How can a binder grip a surface made mostly of loops? This site on a nitroreductase family protein from Cetobacterium mixes exposed backbone, which needs hydrogen-bond partners, with nonpolar patches and charged side chains. The binder is a nanobody, whose three binding loops are CDR1, CDR2 and CDR3. All structures and outcomes here are model predictions, untested by experiment.

Target sequence: MLNELLIKTRSHRTFDSTEIDIETLESLINAAHLGGSARNSQTLRYTLVSSQSLCHKIFPHTAWAGAIPWSPTLEEGPKAYILISTLKENLLSPITLGIDIGIACQNILLKATELGFGGCLIGAFNKLDVSKTLDLDMDTYNPQILVALGKPTDKVILTKGNIGNLKYHRDVEENVHYVPKLSLETLILKKF

Starting nanobody: QVQLVESGGGLVQAGGSLRLSCAASGRTSGIFLMGWYRQAPGKQRELVAAISNGGGTDYGDFVKGRFTISRGNAKNTVYLQMNSLSVEDTAVYYCAAFVQTGEGGGGWDGEPEEYWGQGTQVTVSS

Backbone model:
């Protein structure tokens, strides 16, 4: 059911050799497109990457560890990517564009999880070289974010967190990621 | 806040070899990618080779196995071994470092900061 899917849908950073075909990637875009957009503007555009040679060219241009000295190896890396771009002529504010991207990305990850895959959003990547590798017309489109995809091999465990203790950590040996979450009591400011 | 110092350029005859090196100093802890780019007169800067923290590599299509990027013991130094050079390889070669300012994987933020060296001239004579 939906709650189980929300629990299972995590940011995964290591993947096995299982590839994701183009038809599956297309179904992820259908899930993204069913999400709402500001003024129904539908300014997002998607580049689907199932080719392993292109995945290998993209991988070095991506960052994976912000707070820890760790990164997946190429073998552990994604087996597909989706590059999300927006039209340059789109006049959405940065906040509004960010909301549209967030809805699309979460729907992609939810659908991928339902299909037995998983993924991770990557904001820090070499946009110029990745866009050139994927033949993106950068006169027309602005690259925004990568969605890395594959069949996960790591585990992500939610733990009880509190203010002052929200930093995640990774047990590299066991390939487990621990993510503290605040209680609903902390998150809900008022009930009327 | 990252400084890059290239060395190893110069004049070489076609068919010859050169080894470029680049040392990064300063606030290097966030570097996730280092690489070599080149720019010939009248052309756009193009990727030659890049190496990530995890050891993954990428090469420009024109390299065709002739060049190899590698990382030194200190991880903040990269080398470009250039073999079977041709006149078409004549260009200014730039070292670049890309610094993570956000989460990366699992993150929604953090445009990378880019740092570039001054460039080193490689000239291949026929």
């Amino acid at each position: 059911m939906l709650n189980e899917l929300l629990i299972k849908t995590r940011s995964h950073r290591t993947f096995d050799s299982t590839e994701i075909d183009i038809e599956t990637l297309e179904s992820l875009i259908n899930a993204a497109h069913l999400g709402g957009s500001a003024r129904n503007s539908q300014t997002l555009r998607y580049t689907l990457v199932s080719s392993q040679s292109l995945c290998h060219k993209i991988f070095p241009h991506t960052a994976w560890a912000g707070a820890i000295p760790w990164s997946p190896t190429l073998e552990e890396g994604p087996k597909a990517y989706i590059l999300i771009s927006t039209l340059k002529e789109n006049l959405l504010s940065p906040i509004t564009l960010g909301i549209d991207i967030g809805i699309a990305c979460q729907n992609i990850l939810l659908k991928a999880t339902e299909l037995g895959f998983g993924g991770c959003l990557i904001g820090a990547f070499n946009k110029l070289d990745v866009s050139k590798t994927l033949d993106l017309d950068m006169d027309t489109y602005n690259p925004q974010i990568l969605v890395a995809l594959g069949k996960p091999t790591d585990k992500v465990i939610l733990t009880k967190g509190n203010i002052g203790n929200l930093k995640y950590h990774r047990d590299v040996e066991e390939n487990v990621h621990y993510v503290p979450k605040l209680s609903l009591e902390t998150l809900i400011l008022k009930k009327f | 806040q990252v400084q890059l110092v290239e060395s190893g350029g110069g004049l070489v005859q076609a068919g010859g070899s050169l080894r470029l090196s680049c040392a990064a100093s300063g606030r290097t802890s966030g570097i996730f990618l280092m690489g070599w780019y080149r720019q010939a007169p009248g052309k756009q800067r193009e990727l030659v080779a890049a190496i990530s923290n995890g050891g993954g590599t990428d090469y420009g299509d024109f390299v065709k196995g002739r060049f190899t990027i590698s990382r030194g013991n200190a991880k903040n130094t990269v080398y470009l071994q250039m073999n079977s050079l041709s006149v078409e390889d004549t260009a200014v070669y730039y070292c670049a470092a890309f610094v993570q300012t956000g989460e990366g994987g699992g993150g929604w933020d953090g445009e990378p900061e880019e740092y570039w060296g001054q460039g080193t001239q490689v000239t291949v004579s026929s």

Numbering is sequential along each chain, with no antibody scheme. Edits are always to the binder, and each mutant is compared with its parent, the best design so far.

Q: In CDR2, Asn53 and Gly54 make no lasting target contact. How would N53R and G54N change engagement?

A: They are predicted to strengthen it, and both carry forward. Asn54 rests on target Phe59 and hydrogen-bonds to Ser71 and the Pro72 backbone, while Arg53 finds no partner. The new bonds may explain the gain, though neither edit is tested alone.

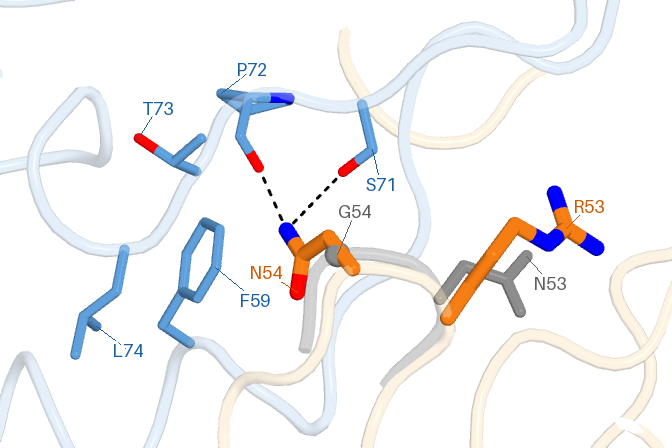
G54N and N53R near target Phe59, Ser71 and Pro72, with old side chains gray, new ones orange and target residues blue. Throughout, dashed lines are the polar contacts of just the one model drawn; the text counts only contacts that most of the models share.

Q: CDR1's Phe32 lies against target His61, Thr62 and Ala63, and CDR2's Ser52 against Pro60. CDR3's Glu103 bonds to target Ala65, Gly66 and Tyr168. Are F32L, S52Y and E103D expected to increase affinity?

A: No; a large decrease is expected. No reliable bound structure emerges, so contacts cannot identify the cause.

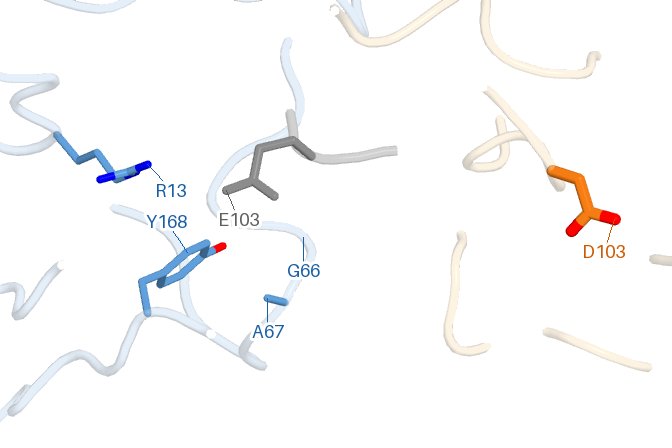
E103D laid onto the parent's pose, near target Gly66, Ala67 and Tyr168.

Q: Beside Glu103 and its hydrogen bonds, binder Gly104 skims target residues 63–65 and 121–124. In what direction, if any, would E103Y and G104I move binding?

A: Downward, by prediction. Tyr103 only grazes target Tyr168, Ile104 finds no partner, and backbone bonds to target Ala63, Ala65, Gly66 and Leu121 disappear. A branched side chain may not fit where glycine lies.

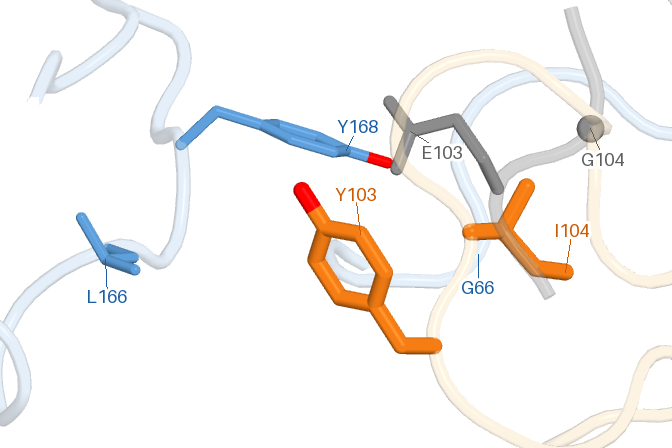
E103Y and G104I near target Gly66 and Tyr168, with the parent laid onto the new pose.

Q: In CDR3, Phe98 leans on target Asn126, and the Gly105 backbone bonds to target Arg13 and Ala63. Does the F98N, G105R mutant outperform the parent?

A: No; it is predicted to underperform. Asn98 adds a hydrogen bond to target Asn126, but Arg105 loses both of glycine's bonds. A long, positive side chain probably sits poorly beside target Arg13.

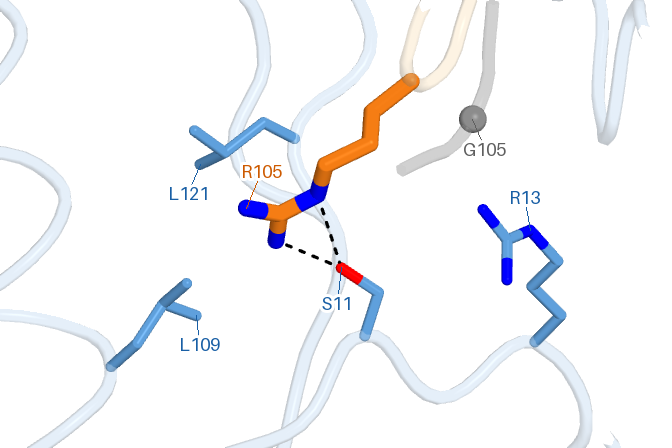
G105R near target Ser11, Arg13 and Leu121, with the parent laid onto the new pose.

Q: CDR3's Gln100 touches target Ala63, and its Glu111 forms a salt bridge with target Lys127. How does the Q100F, E111G mutant compare with the parent?

A: It probably underperforms. Phe100 reaches target Ala63, Gly66 and Ala124, but the salt bridge goes. The added packing may not repay the lost charge pair or the cost of accommodating a ring.

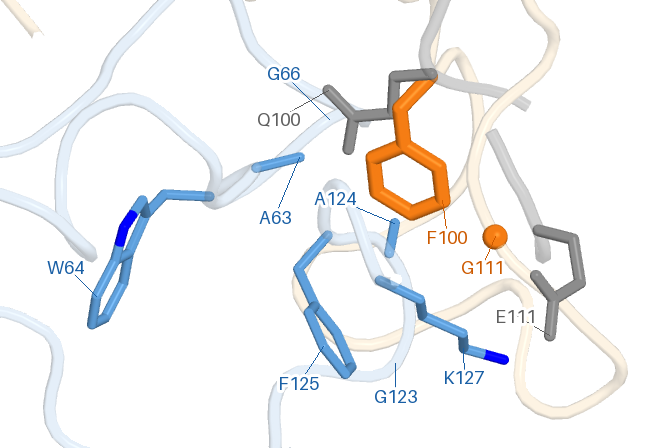
Q100F and E111G near target Ala63, Ala124 and Lys127.

Q: CDR2's Asp58 forms a salt bridge with target Lys57 and a hydrogen bond with His61. Binder Ser52 touches target Pro60, and binder Gly104 skims two target segments. How would S52N, D58K and G104A change engagement?

A: They are predicted to weaken it greatly, leaving no dependable pose. Lys58 might repel target Lys57, and even alanine might crowd position 104.

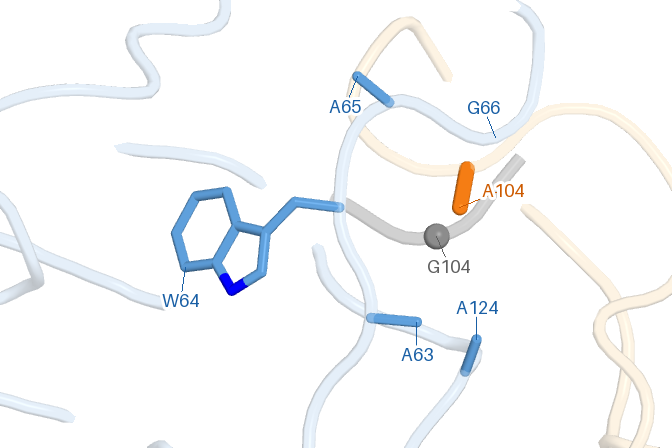
G104A near target Ala63, Trp64, Ala65 and Ala124.

Q: In CDR2, Ser52 meets target Pro60, Asn54 bonds to target Ser71 and Pro72, and Asp58 pairs with target Lys57. Are S52I, N54R and D58Y expected to increase affinity?

A: No; little change is expected, and the parent stays. Ile52 covers target Phe59 and Pro60, and Tyr58 lies on target Pro60 and Leu74. Arg54 bonds to the target's Ser71 backbone and pairs with Glu76. These gains plausibly offset the lost Asp58 interactions.

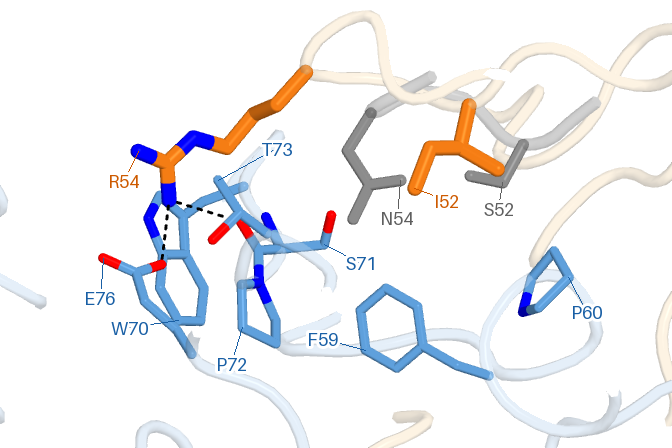
N54R and S52I near target Phe59, Pro60, Ser71 and Glu76.

Q: Binder Ser52 and Asn54 still touch target Pro60 and Phe59, with Asn54 bonded to target Ser71 and Pro72. Which way, if any, would S52M and N54I move binding?

A: Downward, in the model. Met52 contacts target Phe59 and Pro60, and Ile54 contacts target Trp70 and Ser71. Isoleucine's side chain cannot hydrogen-bond, which may outweigh the new packing.

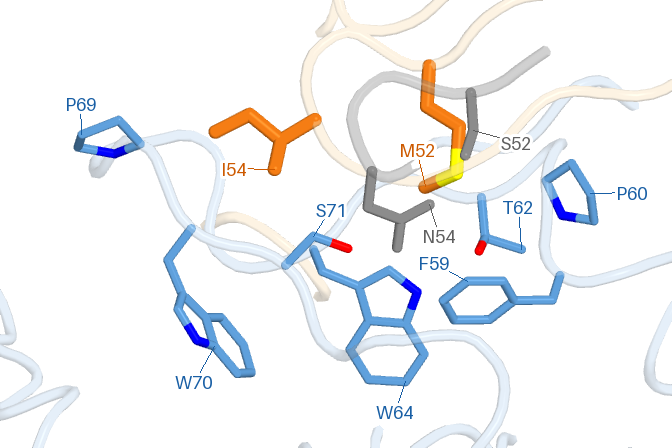
N54I and S52M near target Phe59, Pro60, Trp70 and Ser71.

Q: Binder Asn54 bonds to target Ser71 and Pro72, binder Thr57 brushes target His56 and Pro60, and binder Phe98 meets target Asn126. Does the N54D, T57S, F98Y mutant outperform the parent?

A: No; weaker binding is predicted. Tyr98 gains a bond to target Asn126, and Ser57 grazes target Pro60. Asp54 keeps target Ser71 but loses Phe59 and Pro72, perhaps because aspartate cannot donate a hydrogen bond to a backbone carbonyl.

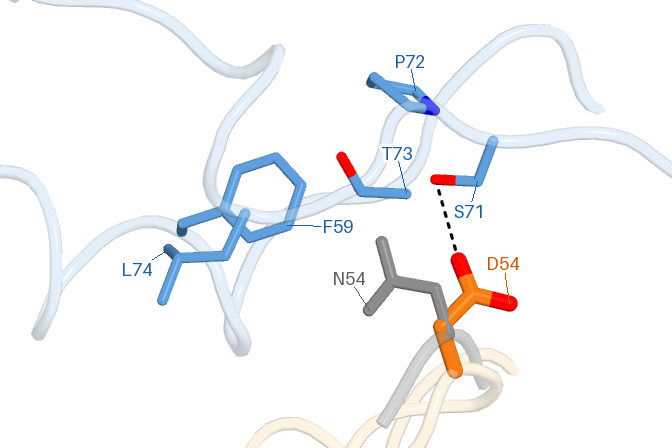
N54D near target Phe59, Ser71 and Pro72.

Q: Binder Asp58 holds target Lys57 and His61. In CDR3, Gly102 brushes target Gly66, and Pro112 rests on target Ala124 and Phe125. How does the D58Q, G102Q, P112W mutant compare?

A: It probably falls far below the parent, and its placement is uncertain. Lost charge and added CDR3 bulk are both possible causes.

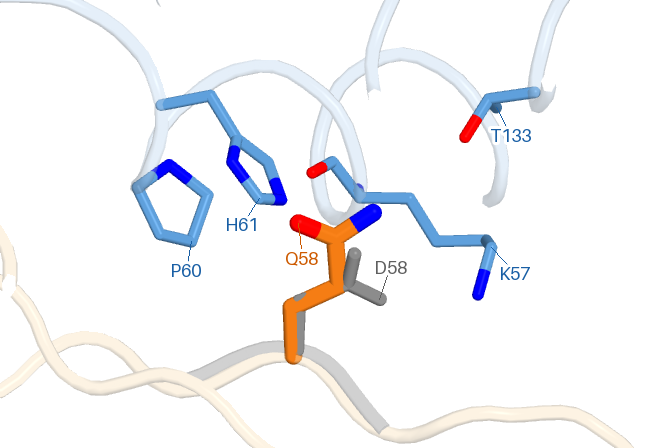
D58Q laid onto the parent's pose, near target Lys57, Pro60 and His61.

Q: Binder Phe98 contacts target Asn126, and binder Gly104 lies lightly between two target segments. How would F98L and G104Y change engagement?

A: They are predicted to weaken it. Leu98 retains the contact, but Tyr104 finds none, and binder Glu103 loses its backbone bonds. Position 104 again seems short of room.

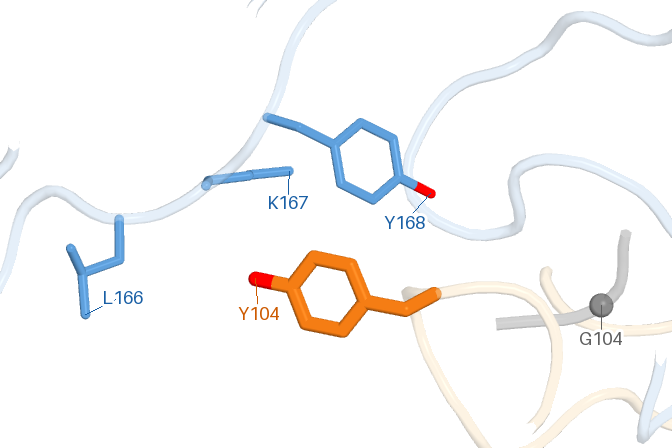
G104Y near target Leu166, Lys167 and Tyr168, with the parent laid onto the new pose.

Q: In CDR3, Gln100 touches target Ala63, Gly106 bonds to the backbone of target Leu121, and Pro112 meets target Ala124 and Phe125. Are Q100I, G106D and P112F expected to increase affinity?

A: No; a steep drop is expected, without a trustworthy pose. Aspartate may disturb the backbone pairing, or phenylalanine may overfill position 112.

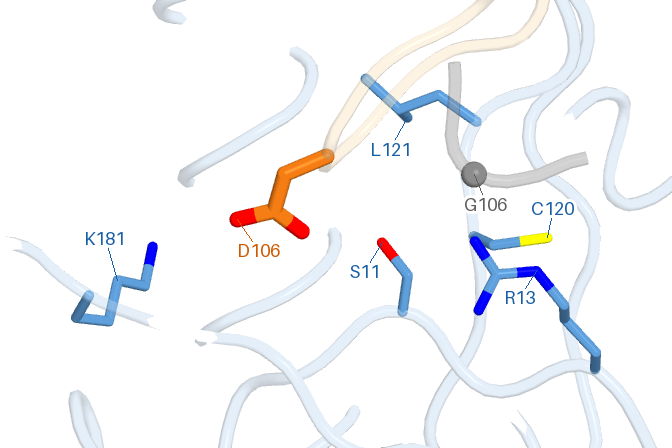
G106D laid onto the parent's pose, near target Arg13, Cys120 and Leu121.

Q: Binder Asp58 pairs with target Lys57. CDR3's Gly107 bonds to the backbone of target Leu121 and Gly123, while its Asp109 has no regular partner. Which way, if any, would D58W, G107Q and D109K move binding?

A: Sharply downward, by prediction. The complex is too uncertain to read, though backbone pairing may need glycine's flexibility at 107.

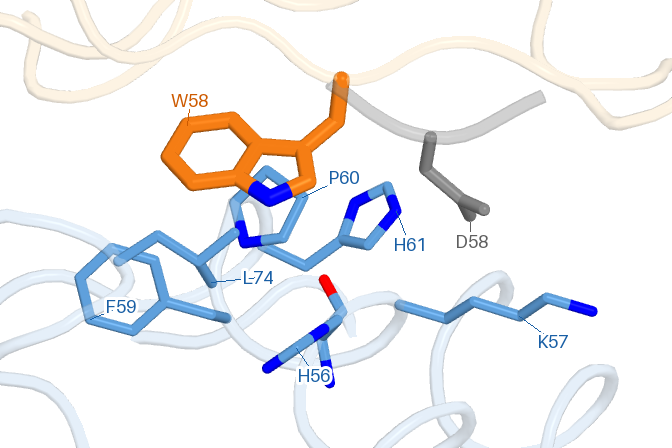
D58W near target Lys57, Pro60, His61 and Leu74.

Q: D58N and G107D replace the same salt-bridging aspartate and backbone-bonding glycine. Does this mutant outperform the parent?

A: No; it is predicted to do far worse and has no reliable pose. Losing the charge, the glycine or both could be responsible.

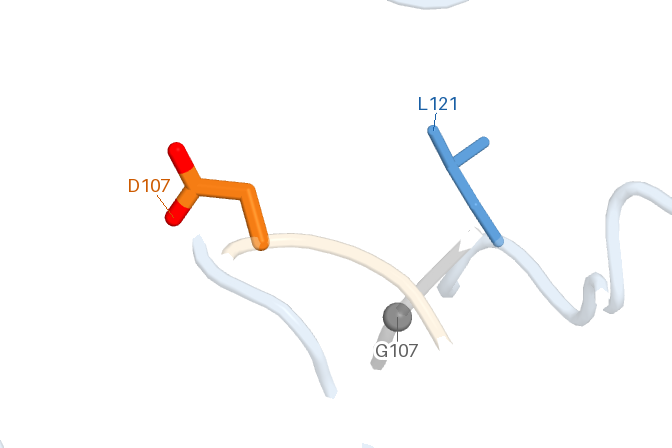
G107D laid onto the parent's pose, beside target Leu121.

Q: Binder Gln100 sits against target Ala63, and binder Pro112 against target Ala124 and Phe125. How does the Q100L, P112A mutant compare?

A: It probably outperforms the parent by a wide margin, and both edits carry forward. Leu100 contacts target Ala63 and Ala65, while Ala112 keeps target Phe125. Binder Glu103 trades its backbone bonds for a bond to target Ala67, and binder Gly104 and Gly105 gain backbone bonds to target Ala65 and Trp64. Leucine plausibly suits the alanine patch, and removing proline may let the loop resettle.

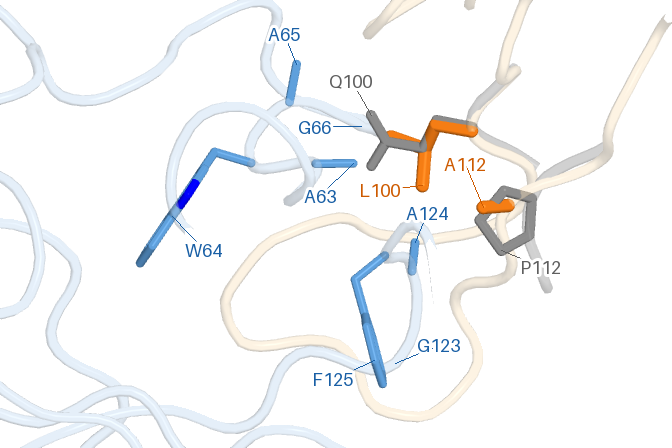
Q100L and P112A near target Ala63, Ala65, Ala124 and Phe125.

Q: In this parent, Asp58 holds target Lys57 and His61, Leu100 covers target Ala63 and Ala65, and Glu111 grazes target Gly123 and Ala124. How would D58W, L100F and E111F change engagement?

A: They are predicted to weaken it greatly. Trp58 meets target His56, Pro60 and Leu74, Phe100 reaches target Ala63, Gly66 and Ala124, and Phe111 adds little. The salt bridge and hydrogen bonds to target Lys57, His61, Ala67 and Tyr168 vanish, and the rings apparently fail to compensate.

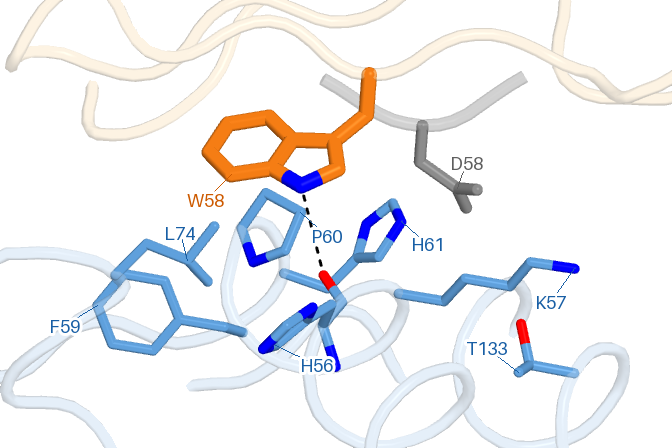
D58W near target His56, Lys57, Pro60 and Leu74.

Q: CDR1's Leu33 lies on target Pro60 and His61, CDR2's Gly56 brushes Pro60, and CDR3's Gly105 bonds to target Arg13, Ala63 and Trp64. Are L33M, G56A and G105S expected to increase affinity?

A: Yes, an increase is expected, and all three are kept. Met33 reaches target Asn126, Ala56 meets target Phe59 and Pro60, and Ser105 replaces binder Glu103 against target Tyr168. Binder Asp61 gains a salt bridge to target Lys57. Together these may outweigh the hydrogen bonds lost at 103 and 105.

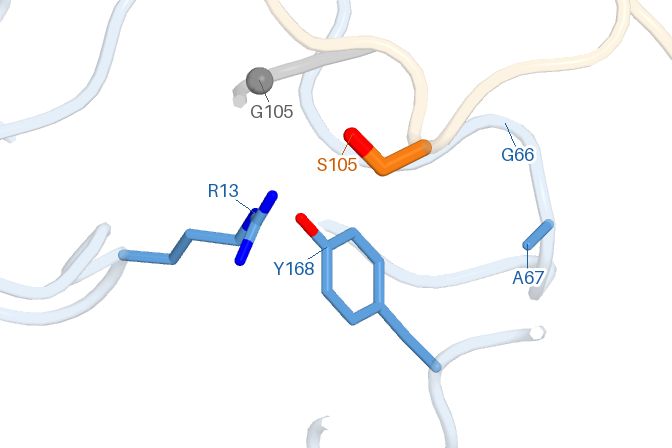
G105S near target Arg13 and Tyr168, with the parent laid onto the new pose.

This last mutant is the best overall and is predicted to bind far better than the start. It carries L33M, N53R, G54N, G56A, Q100L, G105S and P112A.

Final sequence: QVQLVESGGGLVQAGGSLRLSCAASGRTSGIFMMGWYRQAPGKQRELVAAISRNGATDYGDFVKGRFTISRGNAKNTVYLQMNSLSVEDTAVYYCAAFVLTGEGSGGWDGEAEEYWGQGTQVTVSS

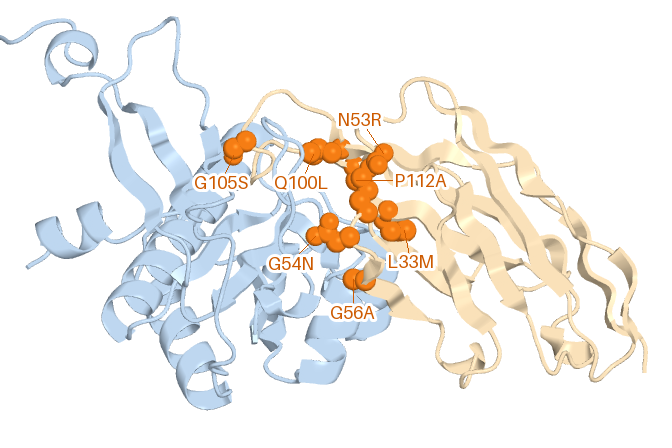
The final complex, with the target pale blue, the binder pale orange and side chains that differ from the start as orange spheres.

Q: What does this target want from a binder?

A: The predictions favor modest side chains and well-placed polar groups, although every mutant combines edits, so individual preferences are inferred. In CDR2, they favor a hydrogen-bond donor at 54 for target Ser71 and Pro72, alanine at 56 against target Phe59 and Pro60, and aspartate at 58 for target Lys57 and His61. Only one mutant replaces Asp58 without a predicted loss, and it gains a salt bridge elsewhere.

Binder Phe32 covers target residues 61–63 and Phe125, while binder Met33, Tyr37 and Phe98 gather around target Asn126. In CDR3, the predictions favor leucine at 100 against target Ala63, small residues at 105 and 112, and Trp108 kept against target Leu121. Binder Gly107 and Gly110 pair with the target backbone at Gly123 and Ala124.

The predictions argue against replacing binder glycines 104, 106 and 107, putting aromatic rings at 100 or 112, placing arginine at 105, or removing the donor at 54.